Researcher: The target is a bacterial HicA family toxin from a type II toxin-antitoxin system.

Target sequence: MNLPRDIDFSELIKKLKKIGYMIDRQKGSHIRLKTEINGEHHITVPAPAHDPIKIGTLNNIILDVSEHMGISKKEMIYKLFD

Starting antibody Fv, numbered sequentially along each chain: VH: EVQLVESGGGLVQPGGSLRLSCATSGYTEDFYVIHWVRQAPGKGLEWVASIYSSSGTTNYNQRFKGRFTISLDKSKRTAYLQMNSLRAEDTAVYYCASGYNGELDYWGQGTLVTVSS VL: DIQMTQSPSSLSASVGDRVTITCRASQSISSFLRILLHWYQQKPGKAPKVLISYVSNLQSGVPSRFSGSGSGTDFTLTISSLQPEDFATYYCQHMYNRRWTFGQGTKVEIK

The two are predicted to dock like this:
Amino acid sequence: MNLPRDIDFSELIKKLKKIGYMIDRQKGSHIRLKTEINGEHHITVPAPAHDPIKIGTLNNIILDVSEHMGISKKEMIYKLFD
Amino acid sequence: EVQLVESGGGLVQPGGSLRLSCATSGYTEDFYVIHWVRQAPGKGLEWVASIYSSSGTTNYNQRFKGRFTISLDKSKRTAYLQMNSLRAEDTAVYYCASGYNGELDYWGQGTLVTVSS
Amino acid sequence: DIQMTQSPSSLSASVGDRVTITCRASQSISSFLRILLHWYQQKPGKAPKVLISYVSNLQSGVPSRFSGSGSGTDFTLTISSLQPEDFATYYCQHMYNRRWTFGQGTKVEIK
């Protein structure tokens, strides 16, 4: 149930794409991802870099995704990173 | 066991305000959603608002157009519904309810709000 | 938003009858893992309680005469042999984009 360490935004975007997000647009230093699964939902992340994501930031993104999809954070972590 | 107890209902004049409380207990994890759901006399269930315990994210039924505000005080384990600019059609039993995965697993007994001159 | 329309609004049946209640979504329900469609029973003067989660999963303590099925836009709750204690109003409910929508309810009366 632990969030992965040493994951960067490039990896996170790949994982989100596998569960039904797509890049909607890039605006400056940020990328907006969009899904239509369970309704329209957008996530804005910094443009990909190799630096690991701070745990707090990763947690907030995972919460936002899990809340939209109607599953627990624990189940979402499993689906994204297992 | 999760338990929910509503309070604060009563008689209020049109245009008035009222704050409902939902005392909560029994949560073992910090990922749950508190809802307010209302039921007008002889009518069906209508979702009003929700708040996520972990993120603090709130969501509202647009029918209420910002007249109602949900909040959660985790230190008191109490959720609130602030209702403003009340109208006669807001007369209903107001339930608080809770769940984890898109359903409402636990319900309080409800508190009656009557909006009448 | 997705609207949930139940049919019928009310019904009257005898003990032992098979009862079917339908719930139709205004658009096809998409989901990530499980379809977030649930059924609730509400007896007069009481709060609702969950009967069936995720279309077909019976809650603990719910008699096996209750079952649920469906996909896309059409979902059903079935009571295979109606009992006197099943007199209640039944609601379907869906969560879509962090918004919860109930059907208008189906009142089941025992003849």

Modeller: All the structures and binding outcomes here are computed, and none has been checked by experiment.

Researcher: What does light L33N, in CDR-L1, do?

Modeller: It is predicted to be neutral, so the starting design remains the incumbent. The leucine rests against target I71, E75 and K79, whereas asparagine makes a hydrogen bond to K79. The new polar contact may roughly repay the lost packing.

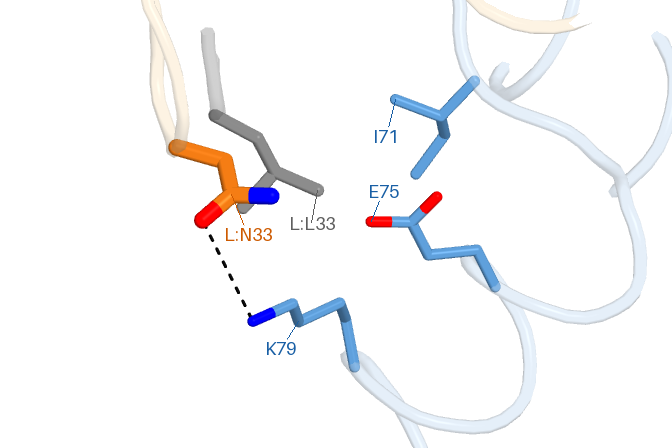
Light L33N beside target I71, E75 and K79, with the old side chain gray, the new one orange and target residues blue. Each close-up shows one of several predicted models, with close polar atoms joined by dashes; the text goes by what most predictions agree on, which may be fewer bonds.

Researcher: How about heavy T57H + light L36Y, in CDR-H2 and CDR-L1?

Modeller: Predicted affinity is far lower, and neither mutation is kept. Both original residues only graze the target. The histidine now hydrogen-bonds to target E67, while the tyrosine lies against target M69 and bonds to its backbone. Elsewhere, however, light S30 and N97 lose hydrogen bonds to target N38 and H68, respectively, and light L33 leaves target E75. One or both larger side chains may be displacing their neighbours.

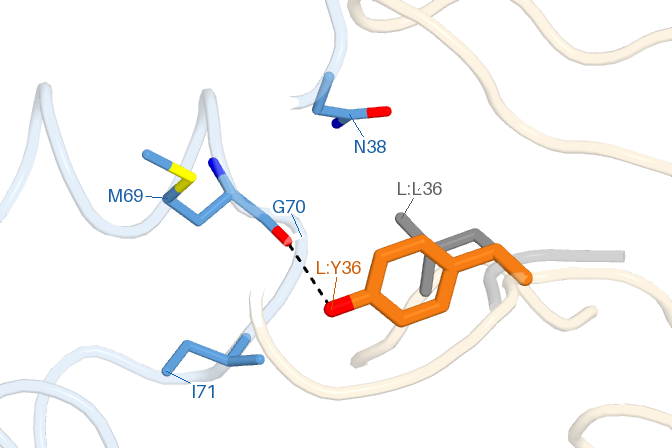
Light L36Y with target N38, M69, G70 and I71.

Researcher: What happens with light R98H, in CDR-L3?

Modeller: That variant is predicted to bind much worse and is dropped. The arginine forms salt bridges with target D64 and E67, plus hydrogen bonds to H41 and the D64 backbone. Histidine retains only the packing against target E67 and H68, and other light-chain contacts go too. Being shorter and mostly uncharged, it is probably a poor partner for this acidic patch.

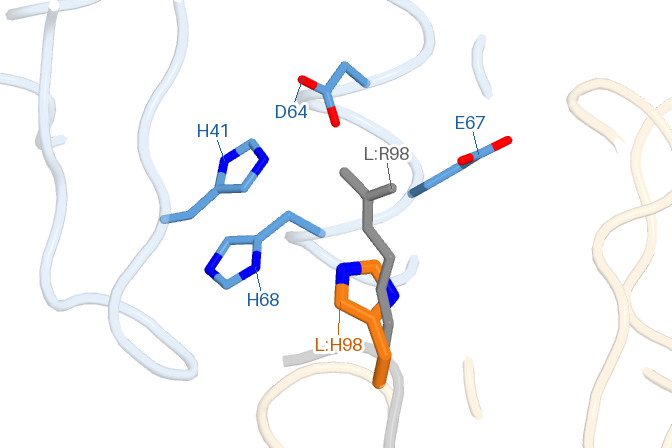
Light R98H with target H41, D64, E67 and H68.

Researcher: And heavy F31D, in CDR-H1?

Modeller: It is computed to be favorable, and this variant becomes the incumbent. Phenylalanine lies against target L63, E67 and S72. Aspartate gives that up for a hydrogen bond to the backbone of target K73. A small carboxylate plausibly suits this spot, where a helix begins with two lysines and can offer both backbone NH groups and positive charge.

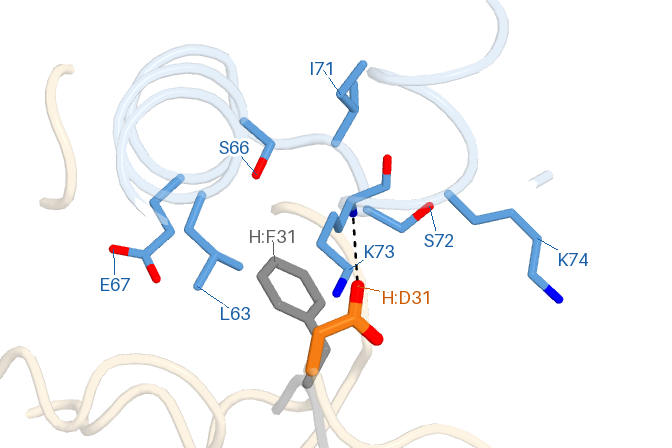
Heavy F31D with target L63, E67, S72, K73 and K74.

Researcher: From there, what about heavy D31W + light Y96T?

Modeller: The pair is inferior by the score, so the incumbent stays. Tryptophan leans on target S72 but lacks the bond to the K73 backbone. In CDR-L3, threonine hardly reaches target N38 and G39, which the tyrosine covers. Either loss could be responsible.

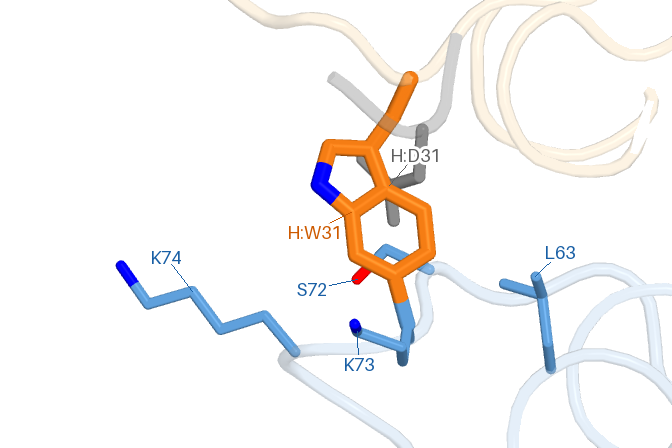
Heavy D31W with target L63, S72, K73 and K74.

Researcher: How does heavy Y52K + light R34K fare?

Modeller: It is predicted to be strongly deleterious and is discarded. In the incumbent, heavy Y52 in CDR-H2 sits against target E67, and light R34 in CDR-L1 forms a salt bridge with target E75. The variant cannot be placed reliably on the target, so there are no new contacts to explain the drop.

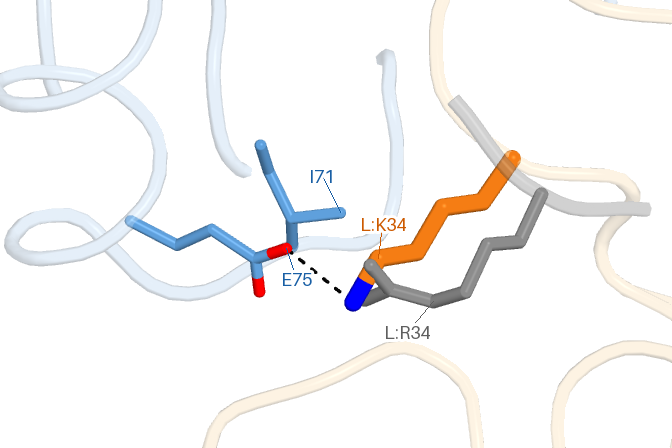
Light R34K with target I71 and E75.

Researcher: What does light L33V change?

Modeller: Predicted affinity is about the same, and leucine stays. Valine keeps contact with target I71 and K79 and exchanges E75 for I19, while heavy N101 gains contact with target I71. Together with the asparagine result, this suggests that light position 33 tolerates some variety in size and polarity.

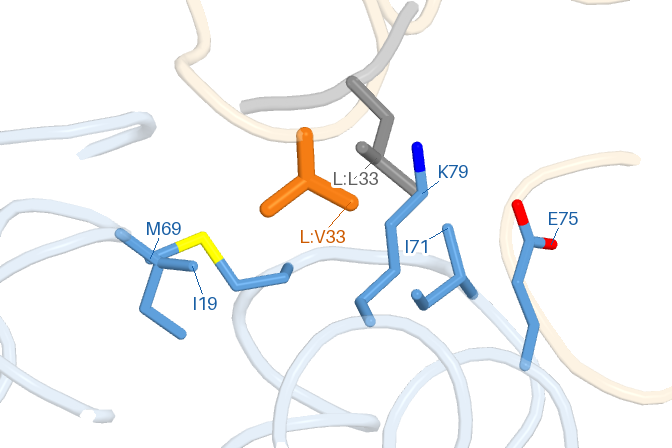
Light L33V with target I19, M69, I71, E75 and K79.

Researcher: And light F32Y + N97E, in CDR-L1 and CDR-L3?

Modeller: Together they are predicted to be neutral and are not carried forward. Phenylalanine touches target I19, M69, I71, M76 and K79, whereas tyrosine lies against I19, G20 and I37. The glutamate preserves the backbone-to-backbone bond with target N38, but trades the asparagine's H68 contacts for packing on G39 and a bond to the E40 backbone. Nearby contacts also rearrange, and the gains and losses seem to cancel.

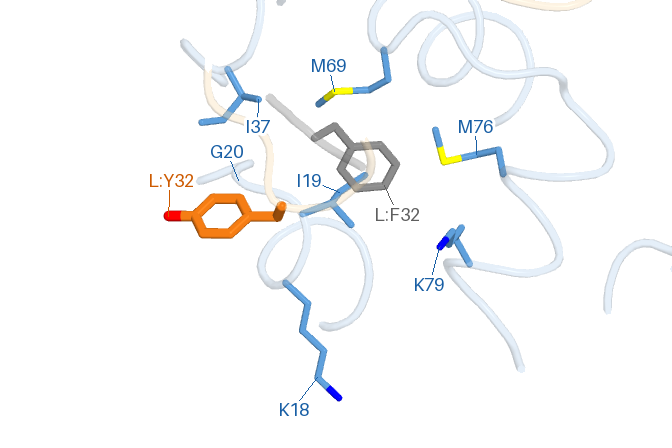
Light F32Y with target I19, G20, I37, M69, M76 and K79.

Researcher: What comes of heavy Y52R + light S31Q?

Modeller: This variant is computed to be very unfavorable and is set aside. Arginine keeps the tyrosine's contact with target E67 and adds a hydrogen bond to S66. In CDR-L1, where serine only brushes target I37, glutamine touches and bonds to N38. But light S30 loses its bond to the target N38 backbone, and light N97 lets go of target H68. Similar losses occur in the preceding neutral variant, so the contacts do not readily explain so large a fall.

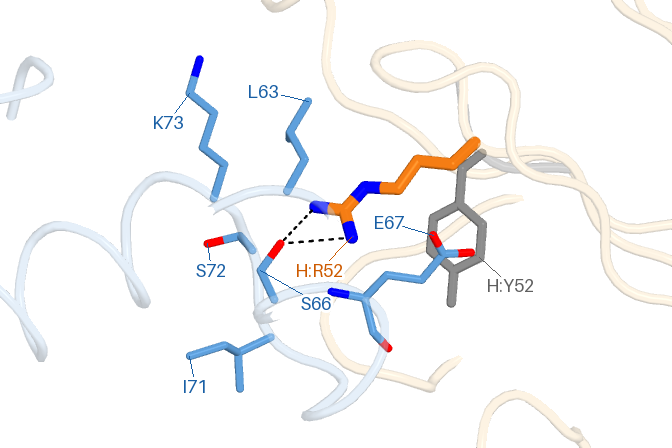
Heavy Y52R with target L63, S66, E67 and nearby residues.

Researcher: What about heavy T57K on its own?

Modeller: Predicted affinity is essentially unchanged, so threonine remains. It scarcely reaches target E67, while lysine forms a salt bridge with target D64. An exposed ion pair may gain little once it has paid for shedding water and restraining a flexible side chain.

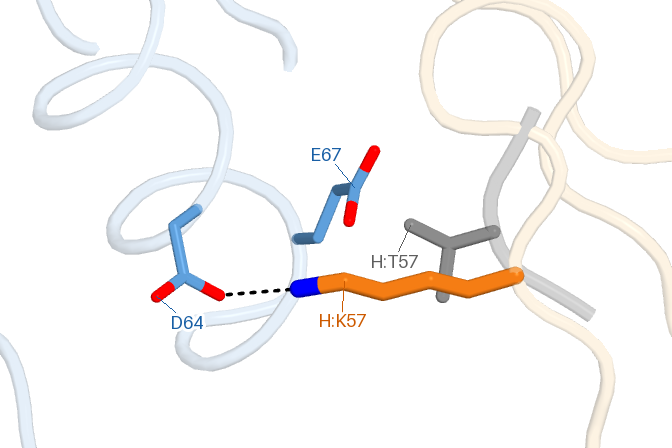
Heavy T57K with target D64 and E67.

Researcher: How does heavy G102S, in CDR-H3, turn out?

Modeller: It is predicted to be beneficial and joins heavy F31D in the incumbent. Glycine makes only glancing contact with target G70, but serine settles against it and forms a backbone-to-backbone hydrogen bond. Heavy N101 also gains contact with target I71, although light S30 and L33 lose some contacts. Since the new bond uses the main chain, serine may help by steadying the loop in a suitable shape.

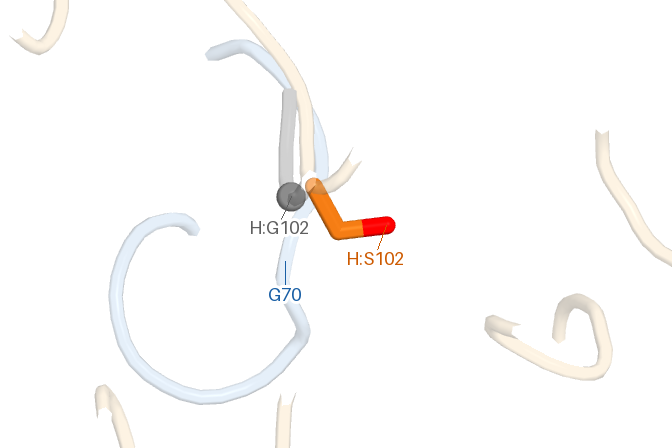
Heavy G102S with target G70.

Researcher: And light Y96D?

Modeller: It is far inferior by the score, and tyrosine is retained. Aspartate makes a hydrogen bond to the backbone of target G39 but gives up the ring's packing across N38 and G39. Heavy N101 also loses target I71. Covering this target loop appears to be worth more than the added bond.

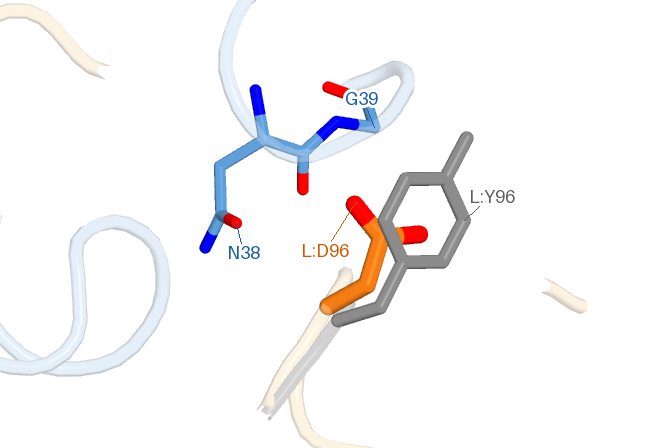
Light Y96D with target N38 and G39.

Researcher: What is the result for heavy T57R + light F32L?

Modeller: The variant is predicted to bind better, and both mutations enter the incumbent. Where threonine hardly meets the target, arginine lies along D64 and forms salt bridges with both D64 and E67. Leucine keeps the phenylalanine's contact with target I19 but drops G20 and I37. Meanwhile, light L33 gains target M76, and light R98 gains a hydrogen bond to target H41. Arginine's reach to both acids might explain the contrast with lysine, but neither mutation is tested alone, so the credit belongs to the pair.

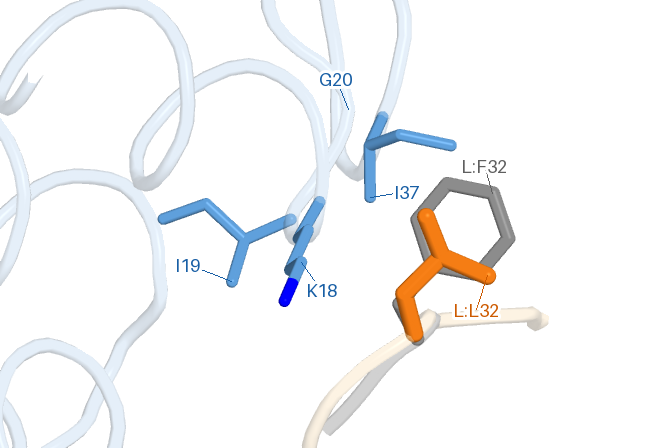
Light F32L with target K18, I19, G20 and I37.

Researcher: What happens with heavy D31Q + Y52K?

Modeller: Predicted affinity is much lower, and the incumbent stands. Glutamine touches target L63 and K73 but lacks the aspartate's backbone bond. Lysine rests on target E67 as tyrosine does, yet the surrounding CDR-H2 loosens: heavy S54 leaves target L63, heavy S55 loses its bond to target E67, and heavy R57 stops packing against target D64. The tyrosine may support this loop, though its role cannot be separated from the other mutation.

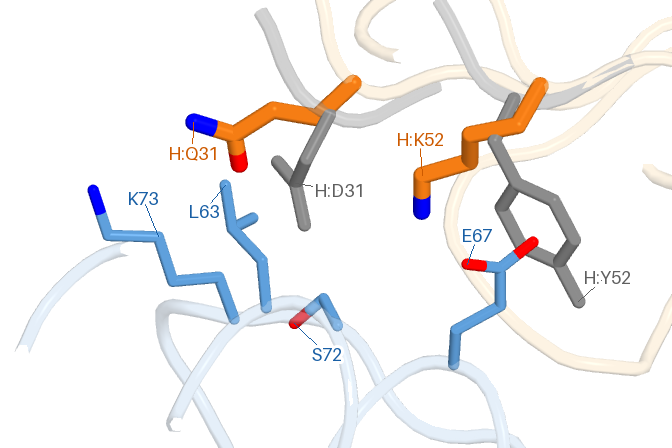
Heavy D31Q + Y52K with target L63, E67, S72 and K73.

Researcher: What does light Y96D do in the present incumbent?

Modeller: It is computed to be unfavorable again, though less severely, and is not kept. As before, packing on target N38 and G39 gives way to a bond with the G39 backbone. Seeing this in two backgrounds strengthens the inference that the packing matters.

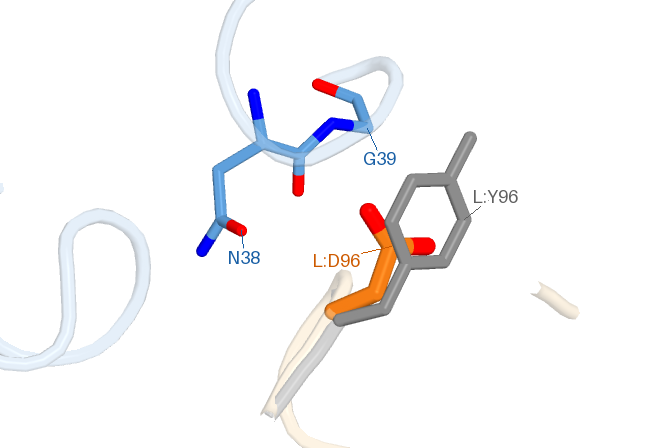
Light Y96D beside target N38 and G39.

Researcher: How about heavy S102F?

Modeller: It is predicted to bind worse, so serine stays. Phenylalanine spreads over target E67, G70, I71 and S72, and heavy E29 gains a salt bridge with target K74, but the backbone bond to target G70 disappears. The bulky ring may prevent the close main-chain approach that serine allows.

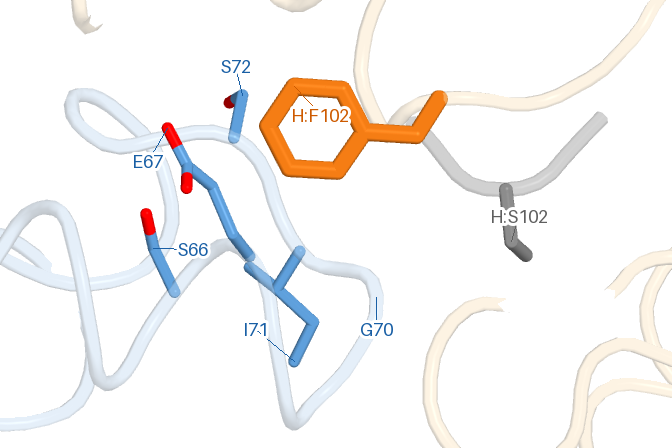
Heavy S102F with target S66, E67, G70, I71 and S72.

Researcher: And light Y96R?

Modeller: That mutation is predicted to be neutral, leaving tyrosine in place. Arginine lies across target N38 and G39 much as tyrosine does. The position therefore seems to need a side chain long enough to cover the loop, whether aromatic or not.

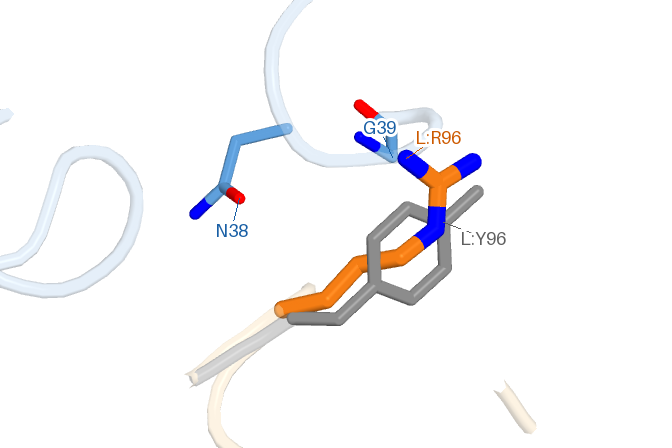
Light Y96R with target N38 and G39.

Researcher: Which design is best overall?

Modeller: The one carrying heavy F31D + T57R + G102S and light F32L. Its predicted affinity is far higher than the starting design's, and its interface is modelled with confidence.

Final sequence: VH: EVQLVESGGGLVQPGGSLRLSCATSGYTEDDYVIHWVRQAPGKGLEWVASIYSSSGRTNYNQRFKGRFTISLDKSKRTAYLQMNSLRAEDTAVYYCASGYNSELDYWGQGTLVTVSS VL: DIQMTQSPSSLSASVGDRVTITCRASQSISSLLRILLHWYQQKPGKAPKVLISYVSNLQSGVPSRFSGSGSGTDFTLTISSLQPEDFATYYCQHMYNRRWTFGQGTKVEIK

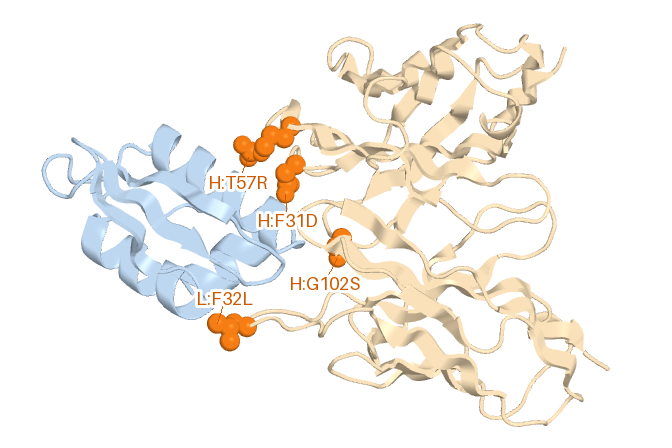
The whole final complex, with the target pale blue, the binder pale orange and side chains that differ from the start as orange spheres.

Researcher: What does this target want from a binder?

Modeller: The predictions favor arginine facing target D64 and E67. The evidence is clearest for light R98, while heavy R57 is supported only in combination with light L32, which touches target I19. They also favor small residues that bond to the target backbone: aspartate at heavy 31 for target K73, and serine at heavy 102 for target G70. Light 96 does best with a large side chain, tyrosine or arginine, over target N38 and G39.

Heavy Y52, against target E67, and light R34, paired with target E75, are prudent to keep. Every variant replacing them is predicted to bind far worse, although each carries two mutations. Light 33 is more permissive, accepting leucine, valine or asparagine.

The predictions argue against histidine at light 98, a short acidic residue at light 96 and a bulky ring at heavy 102. Extra contacts often bring no predicted gain here, so each should be weighed against the packing and hydrogen bonds it displaces.